The target is an IS110 family transposase from Alphaproteobacteria; the sequence shown may be just one domain of it.

Target sequence: MFYAALDVSLRSVAVCIIDSDGKVRFERSVPSDVPDLVACLNEFGEPIHQVGLEAGTLTQHLTYGLREAGFDVVCMEARQVAAALSANLH

Starting nanobody sequence: EVQLVESGGGLVQTGDSLRLSCAASGSTSSISVMAWFRQAPGKQRELVARVFSSGGAAYADFAKVRFTISRDTAKQTVYLQMSSLRPEDTAVYYCAVYAGRDHYWGQGTQVTVSS

The predicted pose of the binder on its target:
């Protein structure tokens, strides 16, 4: 299974896709908009079980857009996103 | 530019099977994901299934057991095999494809399941 963790900033999103063992399989930064984010996740070429991002005003439109594209989006607190991303630096 | 032609919808009875087809034409070399969505009256459009360039598939929970998505890359055609149909599966089924930053929708095909 694959999981995506998204670190959303004003203009960009850092995308990290990890497998169930926590190994990083894909890393990329894309513009903070729905078409580029969806294209990036789709370019991975494998199903993504869940997409995690922090809930907030910067992320609401991305959450809606990702769900409209068929992704299972879970909202996390900032420290949970940071922990998920840092856990894959081994 | 991608054009989508859906077929295979119709009126069936509870327990029946249907196979939906969607043929993509035009600039199809950049298609990364092909998908089926559905929209029942008064409800939001929802994912049924997606098939990726790897051939891997993802399903909504309601579809995991009864539906199968498949892709014929040579024909650039996506299929949805639906089995054990129920009245709650009644909806317009939409084919969707994702190509780069763009996505394309078909016109939809009606599936009606009578009790």
């Amino acid at each position: 299974m694959f999981y995506a963790a998204l670190d959303v900033s004003l203009r960009s999103v850092a995308v990290c896709i990890i497998d169930s063992d926590g190994k990083v399989r894909f890393e990329r930064s894309v513009p903070s908009d729905v078409p580029d984010l969806v294209a990036c996740l789709n370019e991975f070429g494998e199903p993504i079980h869940q997409v995690g991002l922090e809930a907030g005003t910067l992320t609401q439109h991305l959450t809606y857009g990702l769900r409209e594209a068929g992704f299972d989006v879970v909202c996390m607190e900032a420290r949970q996103v940071a922990a998920a991303l840092s856990a894959n630096l081994h | 530019e991608v054009q989508l032609v859906e077929s295979g919808g119709g009126l069936v009875q509870t327990g029946d099977s249907l196979r939906l087809s969607c043929a993509a034409s035009g600039s199809t070399s950049s298609i990364s994901v092909m998908a089926w969505f559905r929209q029942a009256p008064g409800k939001q459009r929802e994912l049924v299934a997606r098939v990726f360039s790897s051939g891997g598939a993802a399903y909504a929970d309601f579809a995991k057991v009864r539906f199968t998505i498949s892709r014929d890359t040579a024909k650039q055609t996506v299929y949805l095999q639906m089995s054990s149909l129920r009245p709650e599966d009644t909806a317009v089924y939409y084919c969707a494809v994702y190509a780069g930053r763009d996505h394309y929708w078909g016109q939809g095909t009606q599936v009606t399941v009578s009790s």

Everything said here about structure and binding comes from computer modelling, and none of it has been measured at the bench.

Quick sanity check on S32→P, counting residues straight along the nanobody chain: predicted gain, loss, or wash?

A predicted loss. S32 sits in CDR1, the first of the nanobody's three variable loops, and in the starting design it rests against the target's N42. With P32 the model finds no placement it can trust, so no new contacts can be read. One plausible reason is that proline's ring stiffens the backbone, which may not suit this loop. The starting design remains the current lead.

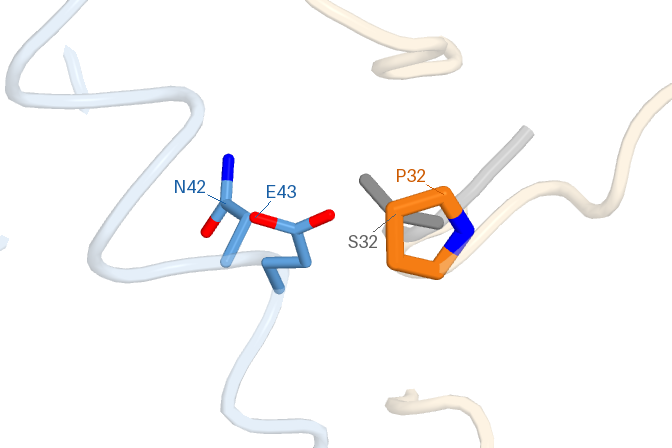
S32→P in close-up, with the old side chain in gray, the new one in orange and the target's N42 and E43 in blue. Dashes in these pictures mark polar contacts in a single prediction; the text follows the consensus of the predictions, so the two can differ.

Imagine a mutant that differs from the current lead only by R50→K, A57→D, Y98→E and R101→K. How would its predicted affinity for the target compare?

Much lower, by prediction. In the lead, R50 in CDR2 uses its side chain to hydrogen-bond to the backbone of the target's G70 and also lies against G70 and F71. A57, in the same loop, only grazes P47. In CDR3, Y98 covers the target's V38 and A69, while R101 forms salt bridges with D33 and D36 and touches P35. The mutant has no reliable modelled pose. Y98→E puts a negative charge where an aromatic ring had met nonpolar side chains, which may hurt, but four changes came together and none can be blamed alone. The lead stays as it was.

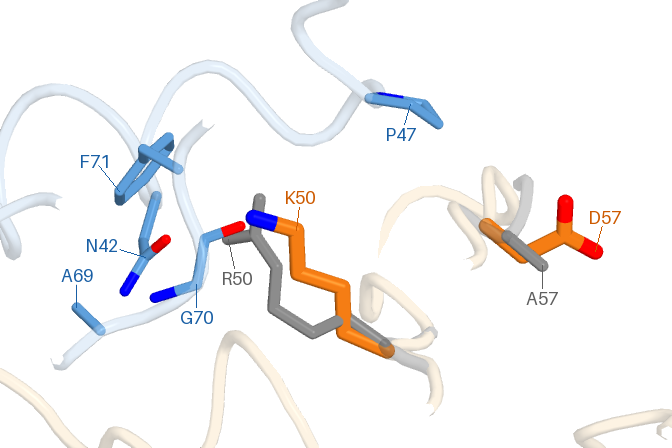
R50→K and A57→D, with the mutant laid onto the earlier design's pose, near the target's N42, P47, A69, G70 and F71.

Does the binder bind the target better, by prediction, with F52→L, A57→T, A58→D and R101→P?

No, far worse is the prediction. F52, in CDR2, lays its ring against the target's G45, E46 and P47, and A57 and A58 brush P47. R101 is the residue paired with D33 and D36. Once again the model cannot settle on a pose. The set removes both an aromatic ring and a positive charge that faced two acids, so either loss could plausibly matter, but this mutant cannot separate them. The starting design is still the current lead.

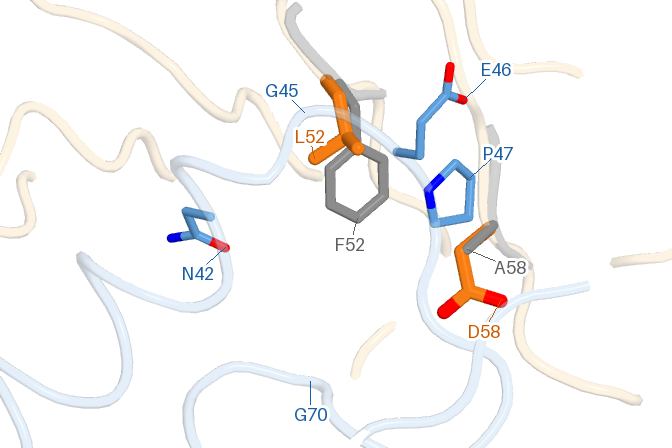
F52→L and A58→D, with the mutant laid onto the earlier design's pose, near the target's N42, G45, E46, P47 and G70.

Quick sanity check on R101→P alone: predicted gain, loss, or wash?

A large predicted loss. This change by itself is enough to leave the model without a dependable pose. R101 had bridged to the target's D33 and D36 and packed on P35 and D36. Proline carries no charge, so it cannot replace those salt bridges, and that is the likeliest reason for the drop. It also suggests that R101→P could account for much of the previous mutant's trouble, though it leaves open what the other three changes did. The lead is unchanged.

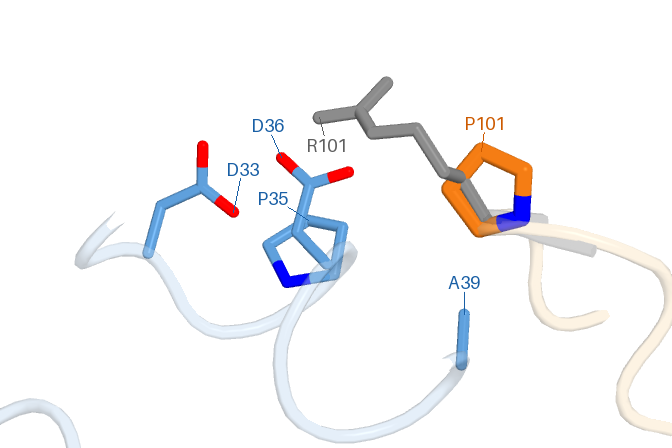
R101→P, with the mutant laid onto the earlier design's pose, near the target's D33, P35, D36 and A39.

Imagine a version of this binder that differs from the current lead only by R101→H. How would its predicted affinity compare?

Far lower, according to the model. The arginine's contacts with D33, P35 and D36 are not replaced by any that can be read with confidence. Histidine can carry a positive charge, but near neutral pH it is mostly uncharged, and it is shorter than arginine. It is therefore probably a weak stand-in opposite two acidic residues. The starting design stays in the lead.

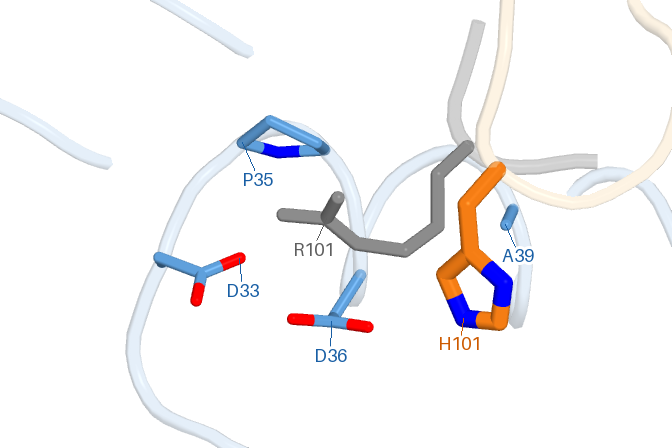
R101→H in close-up, with the target's D33, P35, D36 and A39.

Does the binder bind the target better, by prediction, with A58→D?

Yes, better is the prediction. A58 sits in CDR2 and merely grazes the target's P47. D58 makes fuller contact with that proline, and elsewhere in the loop the side chain of R50 gains a hydrogen bond to the backbone of A69. The longer side chain probably helps by reaching P47, though these contacts do not show whether its negative charge matters too. This mutant becomes the current lead, so D58 is carried forward.

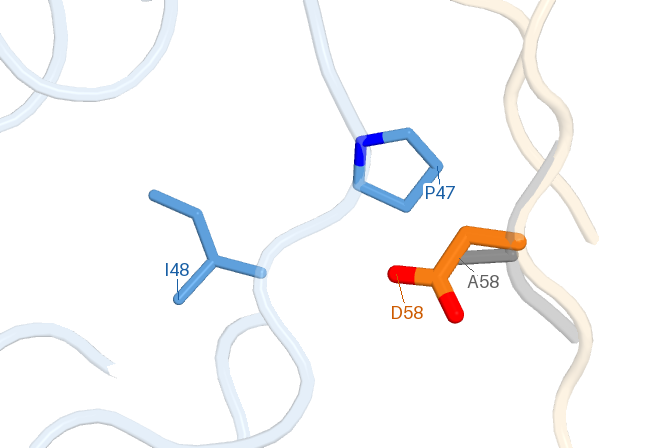
A58→D in close-up, with the target's P47 and I48.

Quick sanity check on G56→R: predicted gain, loss, or wash?

A predicted gain. G56, also in CDR2, has no side chain to offer and only skims P47. R56 reaches the target's E46, packing on it and forming a salt bridge. There is a cost nearby, as the side chain of S54 gives up its hydrogen bond to the backbone of G45. The likely reason for the net gain is the match of opposite charges between R56 and E46. The new lead carries both D58 and R56.

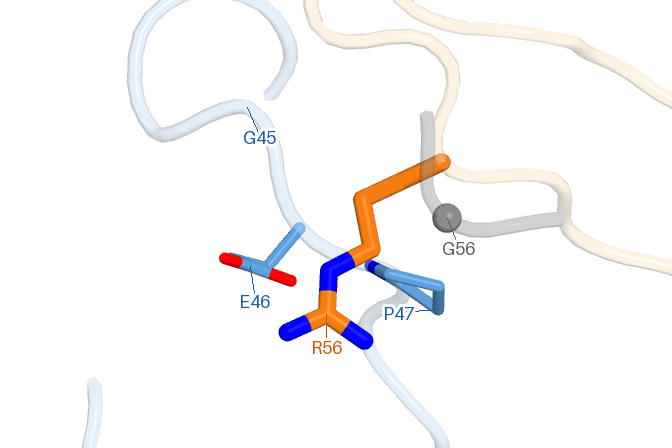
G56→R in close-up, with the target's G45, E46 and P47.

Imagine a mutant that differs from the current lead only by R56→S. How would its predicted affinity compare?

Roughly the same, by prediction. The salt bridge to E46 goes, but S56 makes a hydrogen bond to that same glutamate, and S54 regains its bond to the backbone of G45. Serine is small and uncharged yet polar, so it can still satisfy E46 in a different way, which may be why the two versions come out level. With no clear advantage, S56 is not adopted, and the lead keeps R56.

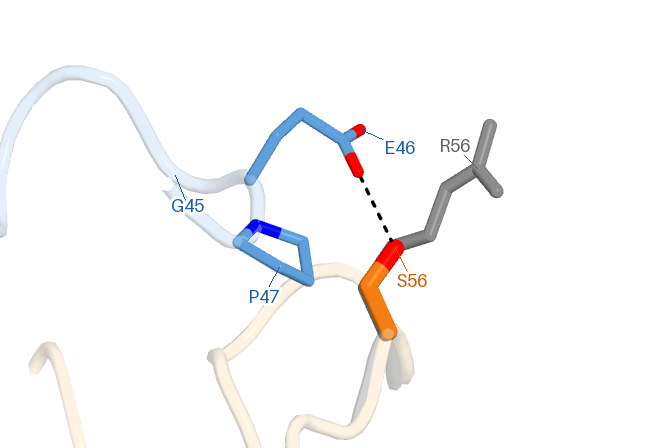
R56→S in close-up, with the target's G45, E46 and P47.

Does the binder bind the target better, by prediction, with V33→T, F52→Y, S53→N and R56→S?

No, the prediction is worse. The contacts hardly show why. T33, in CDR1, still packs on the target's N42 as V33 did, and Y52 still covers G45, E46 and P47. Position 53 has no steady contact before or after. S56 hydrogen-bonds to E46 and touches P47, and S54 again bonds to the backbone of G45. Since R56→S made little difference alone, the drop more likely involves the other three changes, but nothing here says which. The lead holds.

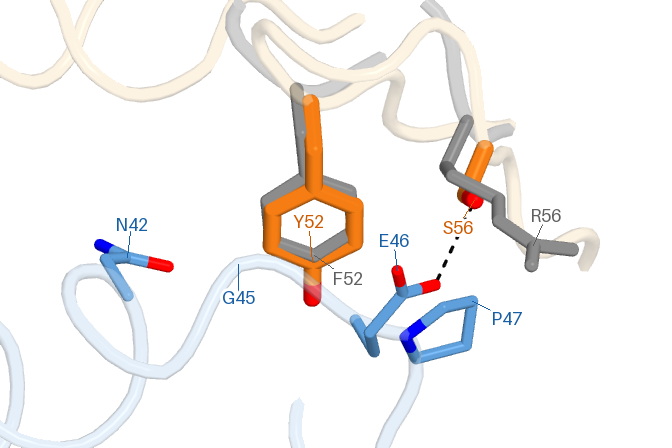
F52→Y and R56→S in close-up, with the target's N42, G45, E46 and P47.

Quick sanity check on G100→T: predicted gain, loss, or wash?

A large predicted loss. G100 lies in CDR3, between Y98 and R101, and both it and T100 do no more than brush the target's A39. The differences appear around it: F37, a framework residue, loses its packing on G70, Y98 loses A69, and R101 loses P35. S54 does regain its hydrogen bond to the backbone of G45, but that does not rescue the mutant. Threonine is bulkier than glycine, and the added size may disturb how the neighboring side chains settle. The lead keeps G100.

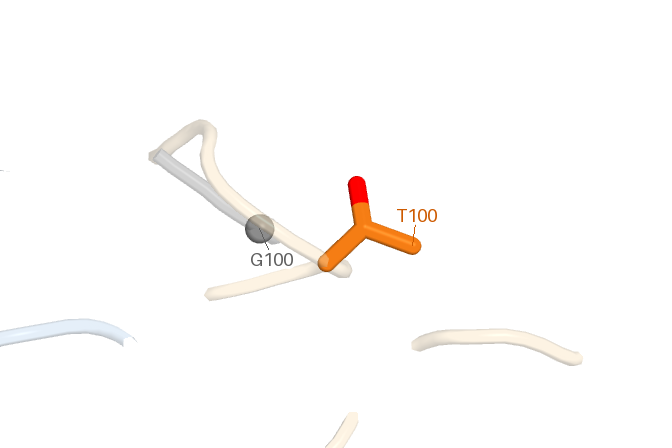
G100→T in close-up; no target residue is close enough to be drawn.

Imagine a version of this binder that differs from the current lead only by D58→N. How would its predicted affinity compare?

Lower, the model suggests. N58 still packs on the target's P47, just as D58 does, so contact at this position does not explain the result. Farther off, Y98 loses its contact with A69. Asparagine is close to aspartate in size but lacks the negative charge, so the charge itself may be worth something here, although no target partner for it appears among the contacts. D58 stays in the lead.

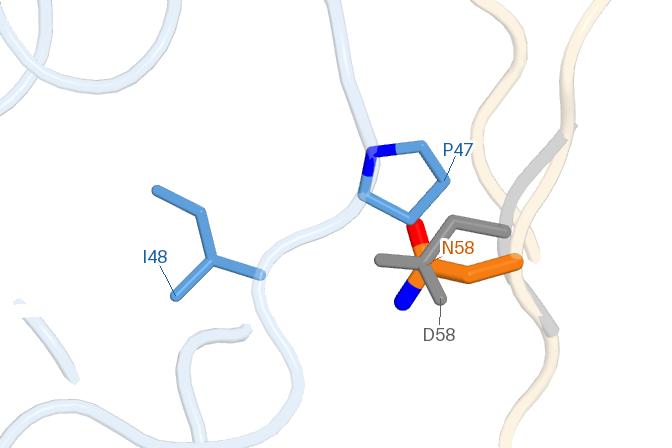
D58→N in close-up, with the target's P47 and I48.

Does the binder bind the target better, by prediction, with S32→H?

No, worse is the prediction. In the current lead S32 barely reaches N42. H32 is larger and finds a new neighbor in the target's E43, and S54 regains its hydrogen bond to the backbone of G45. Against that, Y98 loses its packing on A69. A bigger side chain in CDR1 may cost more in fit than its new contact returns, since gaining a contact is not the same as gaining affinity. The lead does not change.

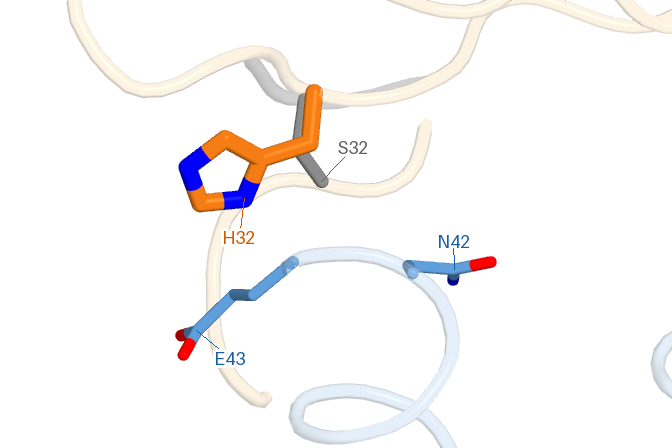
S32→H in close-up, with the target's N42 and E43.

Quick sanity check on S32→A: predicted gain, loss, or wash?

A wash, by prediction. The slight touch on N42 disappears, and A32 has no steady contact with the target. Alanine is as compact as serine but lacks its hydroxyl group, so that polar group was probably contributing little. The lead keeps S32, with nothing gained by switching.

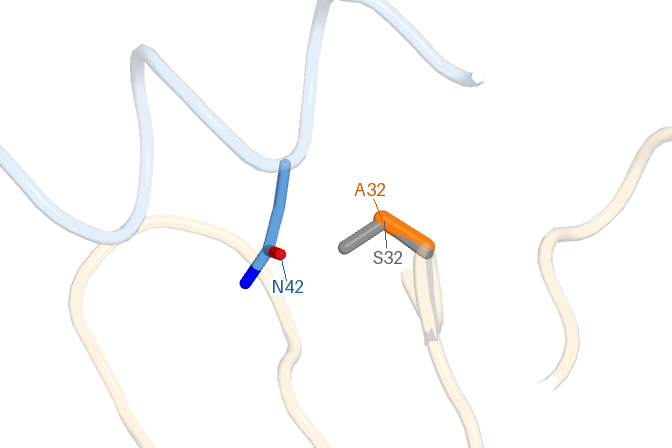
S32→A in close-up, with the target's N42.

Imagine a mutant that differs from the current lead only by Y98→E. How would its predicted affinity compare?

Far lower, by prediction. Y98 lays an aromatic ring over the target's V38 and A69, and with E98 the model no longer gives a pose worth trusting. Both target side chains are nonpolar, so a charged glutamate is probably a poor partner for them. The same change appeared earlier in a group of four; here it proves damaging without company. Y98 remains in the lead.

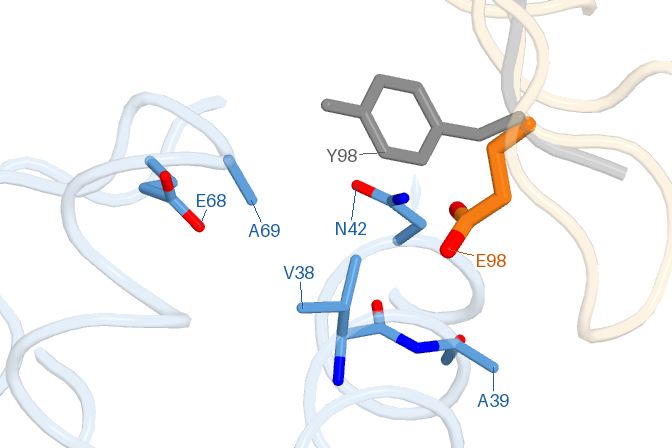
Y98→E, with the mutant laid onto the earlier design's pose, near the target's V38, A39, N42, E68 and A69.

Does the binder bind the target better, by prediction, with F52→I, D58→Q, Y98→R and R101→E?

No, much worse is the prediction, again without a usable pose. Four contact positions change at once: F52 on G45, E46 and P47; D58 on P47; Y98 on V38 and A69; and R101 on D33, P35 and D36. R101→E is the most suspect on simple grounds, because it sets a negative charge against two negatively charged aspartates. Still, the group cannot reveal how the blame divides. The lead is untouched.

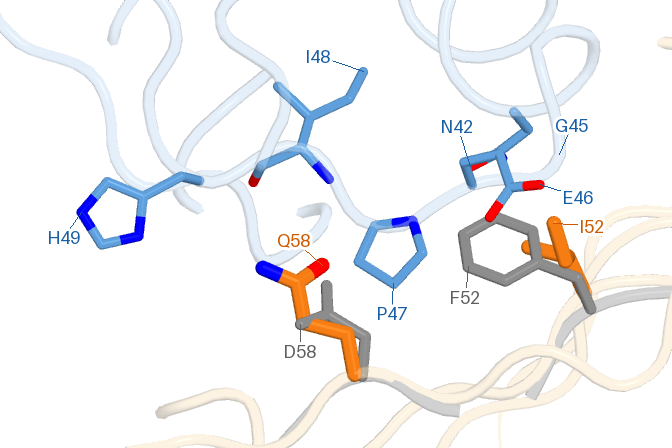
F52→I and D58→Q, with the mutant laid onto the earlier design's pose, near the target's N42, G45, E46, P47, I48 and H49.

Quick sanity check on F52→N: predicted gain, loss, or wash?

A large predicted loss. N52 still packs on the target's G45, and its side chain hydrogen-bonds to that residue's backbone, but the phenylalanine's packing on E46 and P47 is gone. The likely lesson is that one new hydrogen bond does not repay the loss of a broad, nonpolar ring. F52 stays in the lead.

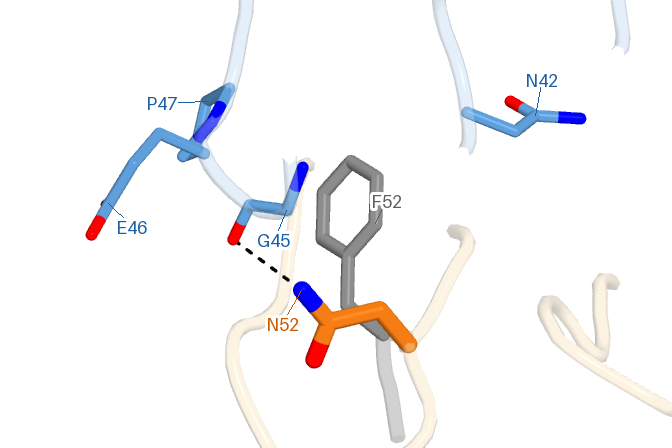
F52→N in close-up, with the target's N42, G45, E46 and P47.

Imagine a mutant that differs from the current lead only by S54→R, R56→S, Y98→F and H103→Q. How would its predicted affinity compare?

Higher, by prediction. R54 only skims the target's G45 and E46, where S54 had skimmed G45. S56 trades the salt bridge with E46 for a hydrogen bond and also touches P47. F98 packs on V38 and A69 just as Y98 did, so the ring's hydroxyl group does not seem essential to that contact. In CDR3, Q103 lightly brushes V38 and A69, where H103 had no steady contact. R56→S was neutral alone, so the gain probably needs one or more of the other changes, but they were not separated. All four are carried into the new lead, alongside D58.

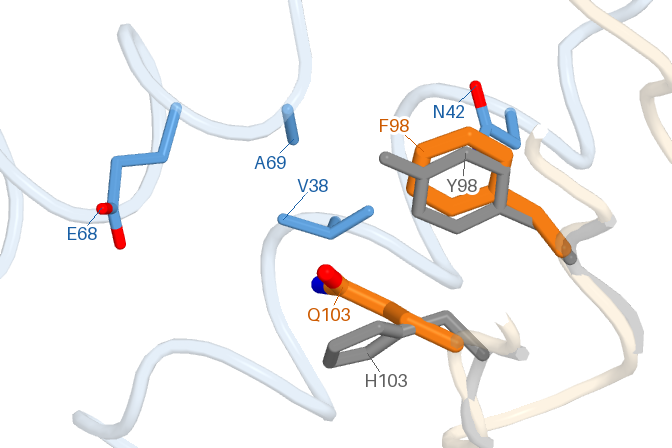
Y98→F and H103→Q in close-up, with the target's V38, N42, E68 and A69.

Does the binder bind the target better, by prediction, with F98→W?

No, about the same is the prediction. W98 packs on the same two target residues, V38 and A69. Both side chains are aromatic and largely nonpolar, which probably explains why one can replace the other here. The larger ring brings no clear benefit, so the lead keeps F98.

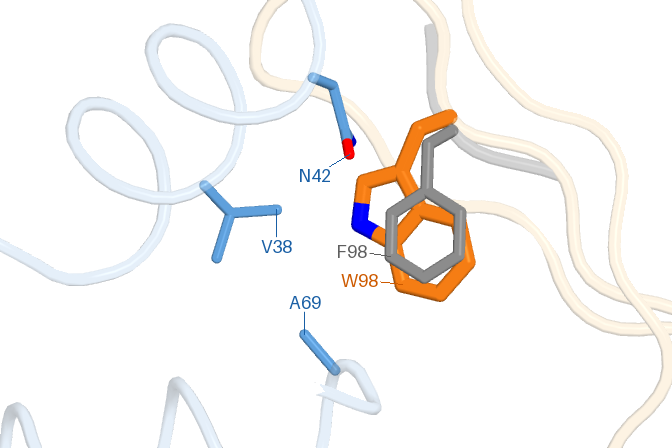
F98→W in close-up, with the target's V38, N42 and A69.

The best design overall is therefore the lead with R54, S56, D58, F98 and Q103, five changes from the start, and its predicted binding is far better than the starting design's.

Final nanobody sequence: EVQLVESGGGLVQTGDSLRLSCAASGSTSSISVMAWFRQAPGKQRELVARVFSRGSADYADFAKVRFTISRDTAKQTVYLQMSSLRPEDTAVYYCAVFAGRDQYWGQGTQVTVSS

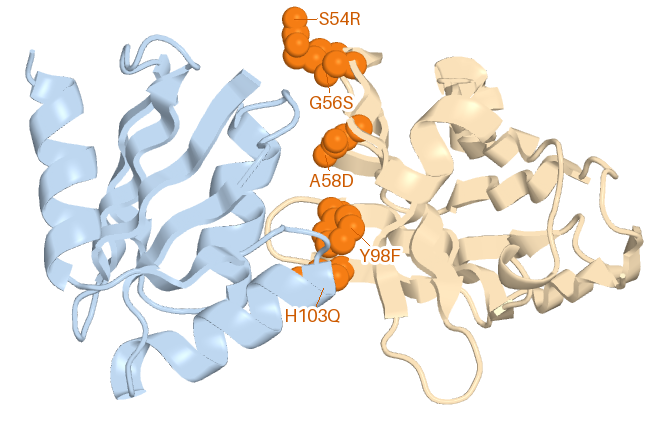
The whole final complex, with the target in pale blue, the binder in pale orange and the side chains that differ from the start as orange spheres.

What does this target want from a binder? The predictions favor an arginine at 101, facing the target's D33 and D36. Proline and histidine each fail badly there, while lysine and glutamate were seen only within failing groups. They also favor an aromatic side chain at 98, over V38 and A69: phenylalanine and tryptophan come out level, tyrosine makes the same contacts, and glutamate is strongly disfavored.

At 52, phenylalanine suits the surface formed by G45, E46 and P47. Asparagine does poorly, and tyrosine, leucine and isoleucine were never tested alone. At 58, aspartate is favored over alanine and, in a later background, over asparagine, so both its reach to P47 and its charge may count. Position 56 wants a side chain that can engage E46, and arginine and serine serve about equally well. R50 supports the interface through hydrogen bonds to the backbone of A69 and G70, but its replacement by lysine was tested only in a group.

Some positions matter more for fit than for contact. The predictions favor leaving glycine at 100 and keeping 32 small, with serine and alanine equivalent there and proline and histidine worse. The benefit of R54 and Q103 remains uncertain, because they arrived together with other changes.

What to avoid, then, is a lost positive charge opposite the aspartates, a charged residue over V38 and A69, a small polar one in place of F52, and added bulk at 100. It is also unwise to judge a change by its new contacts alone: H32 and N52 each gained one and were still predicted to bind less well.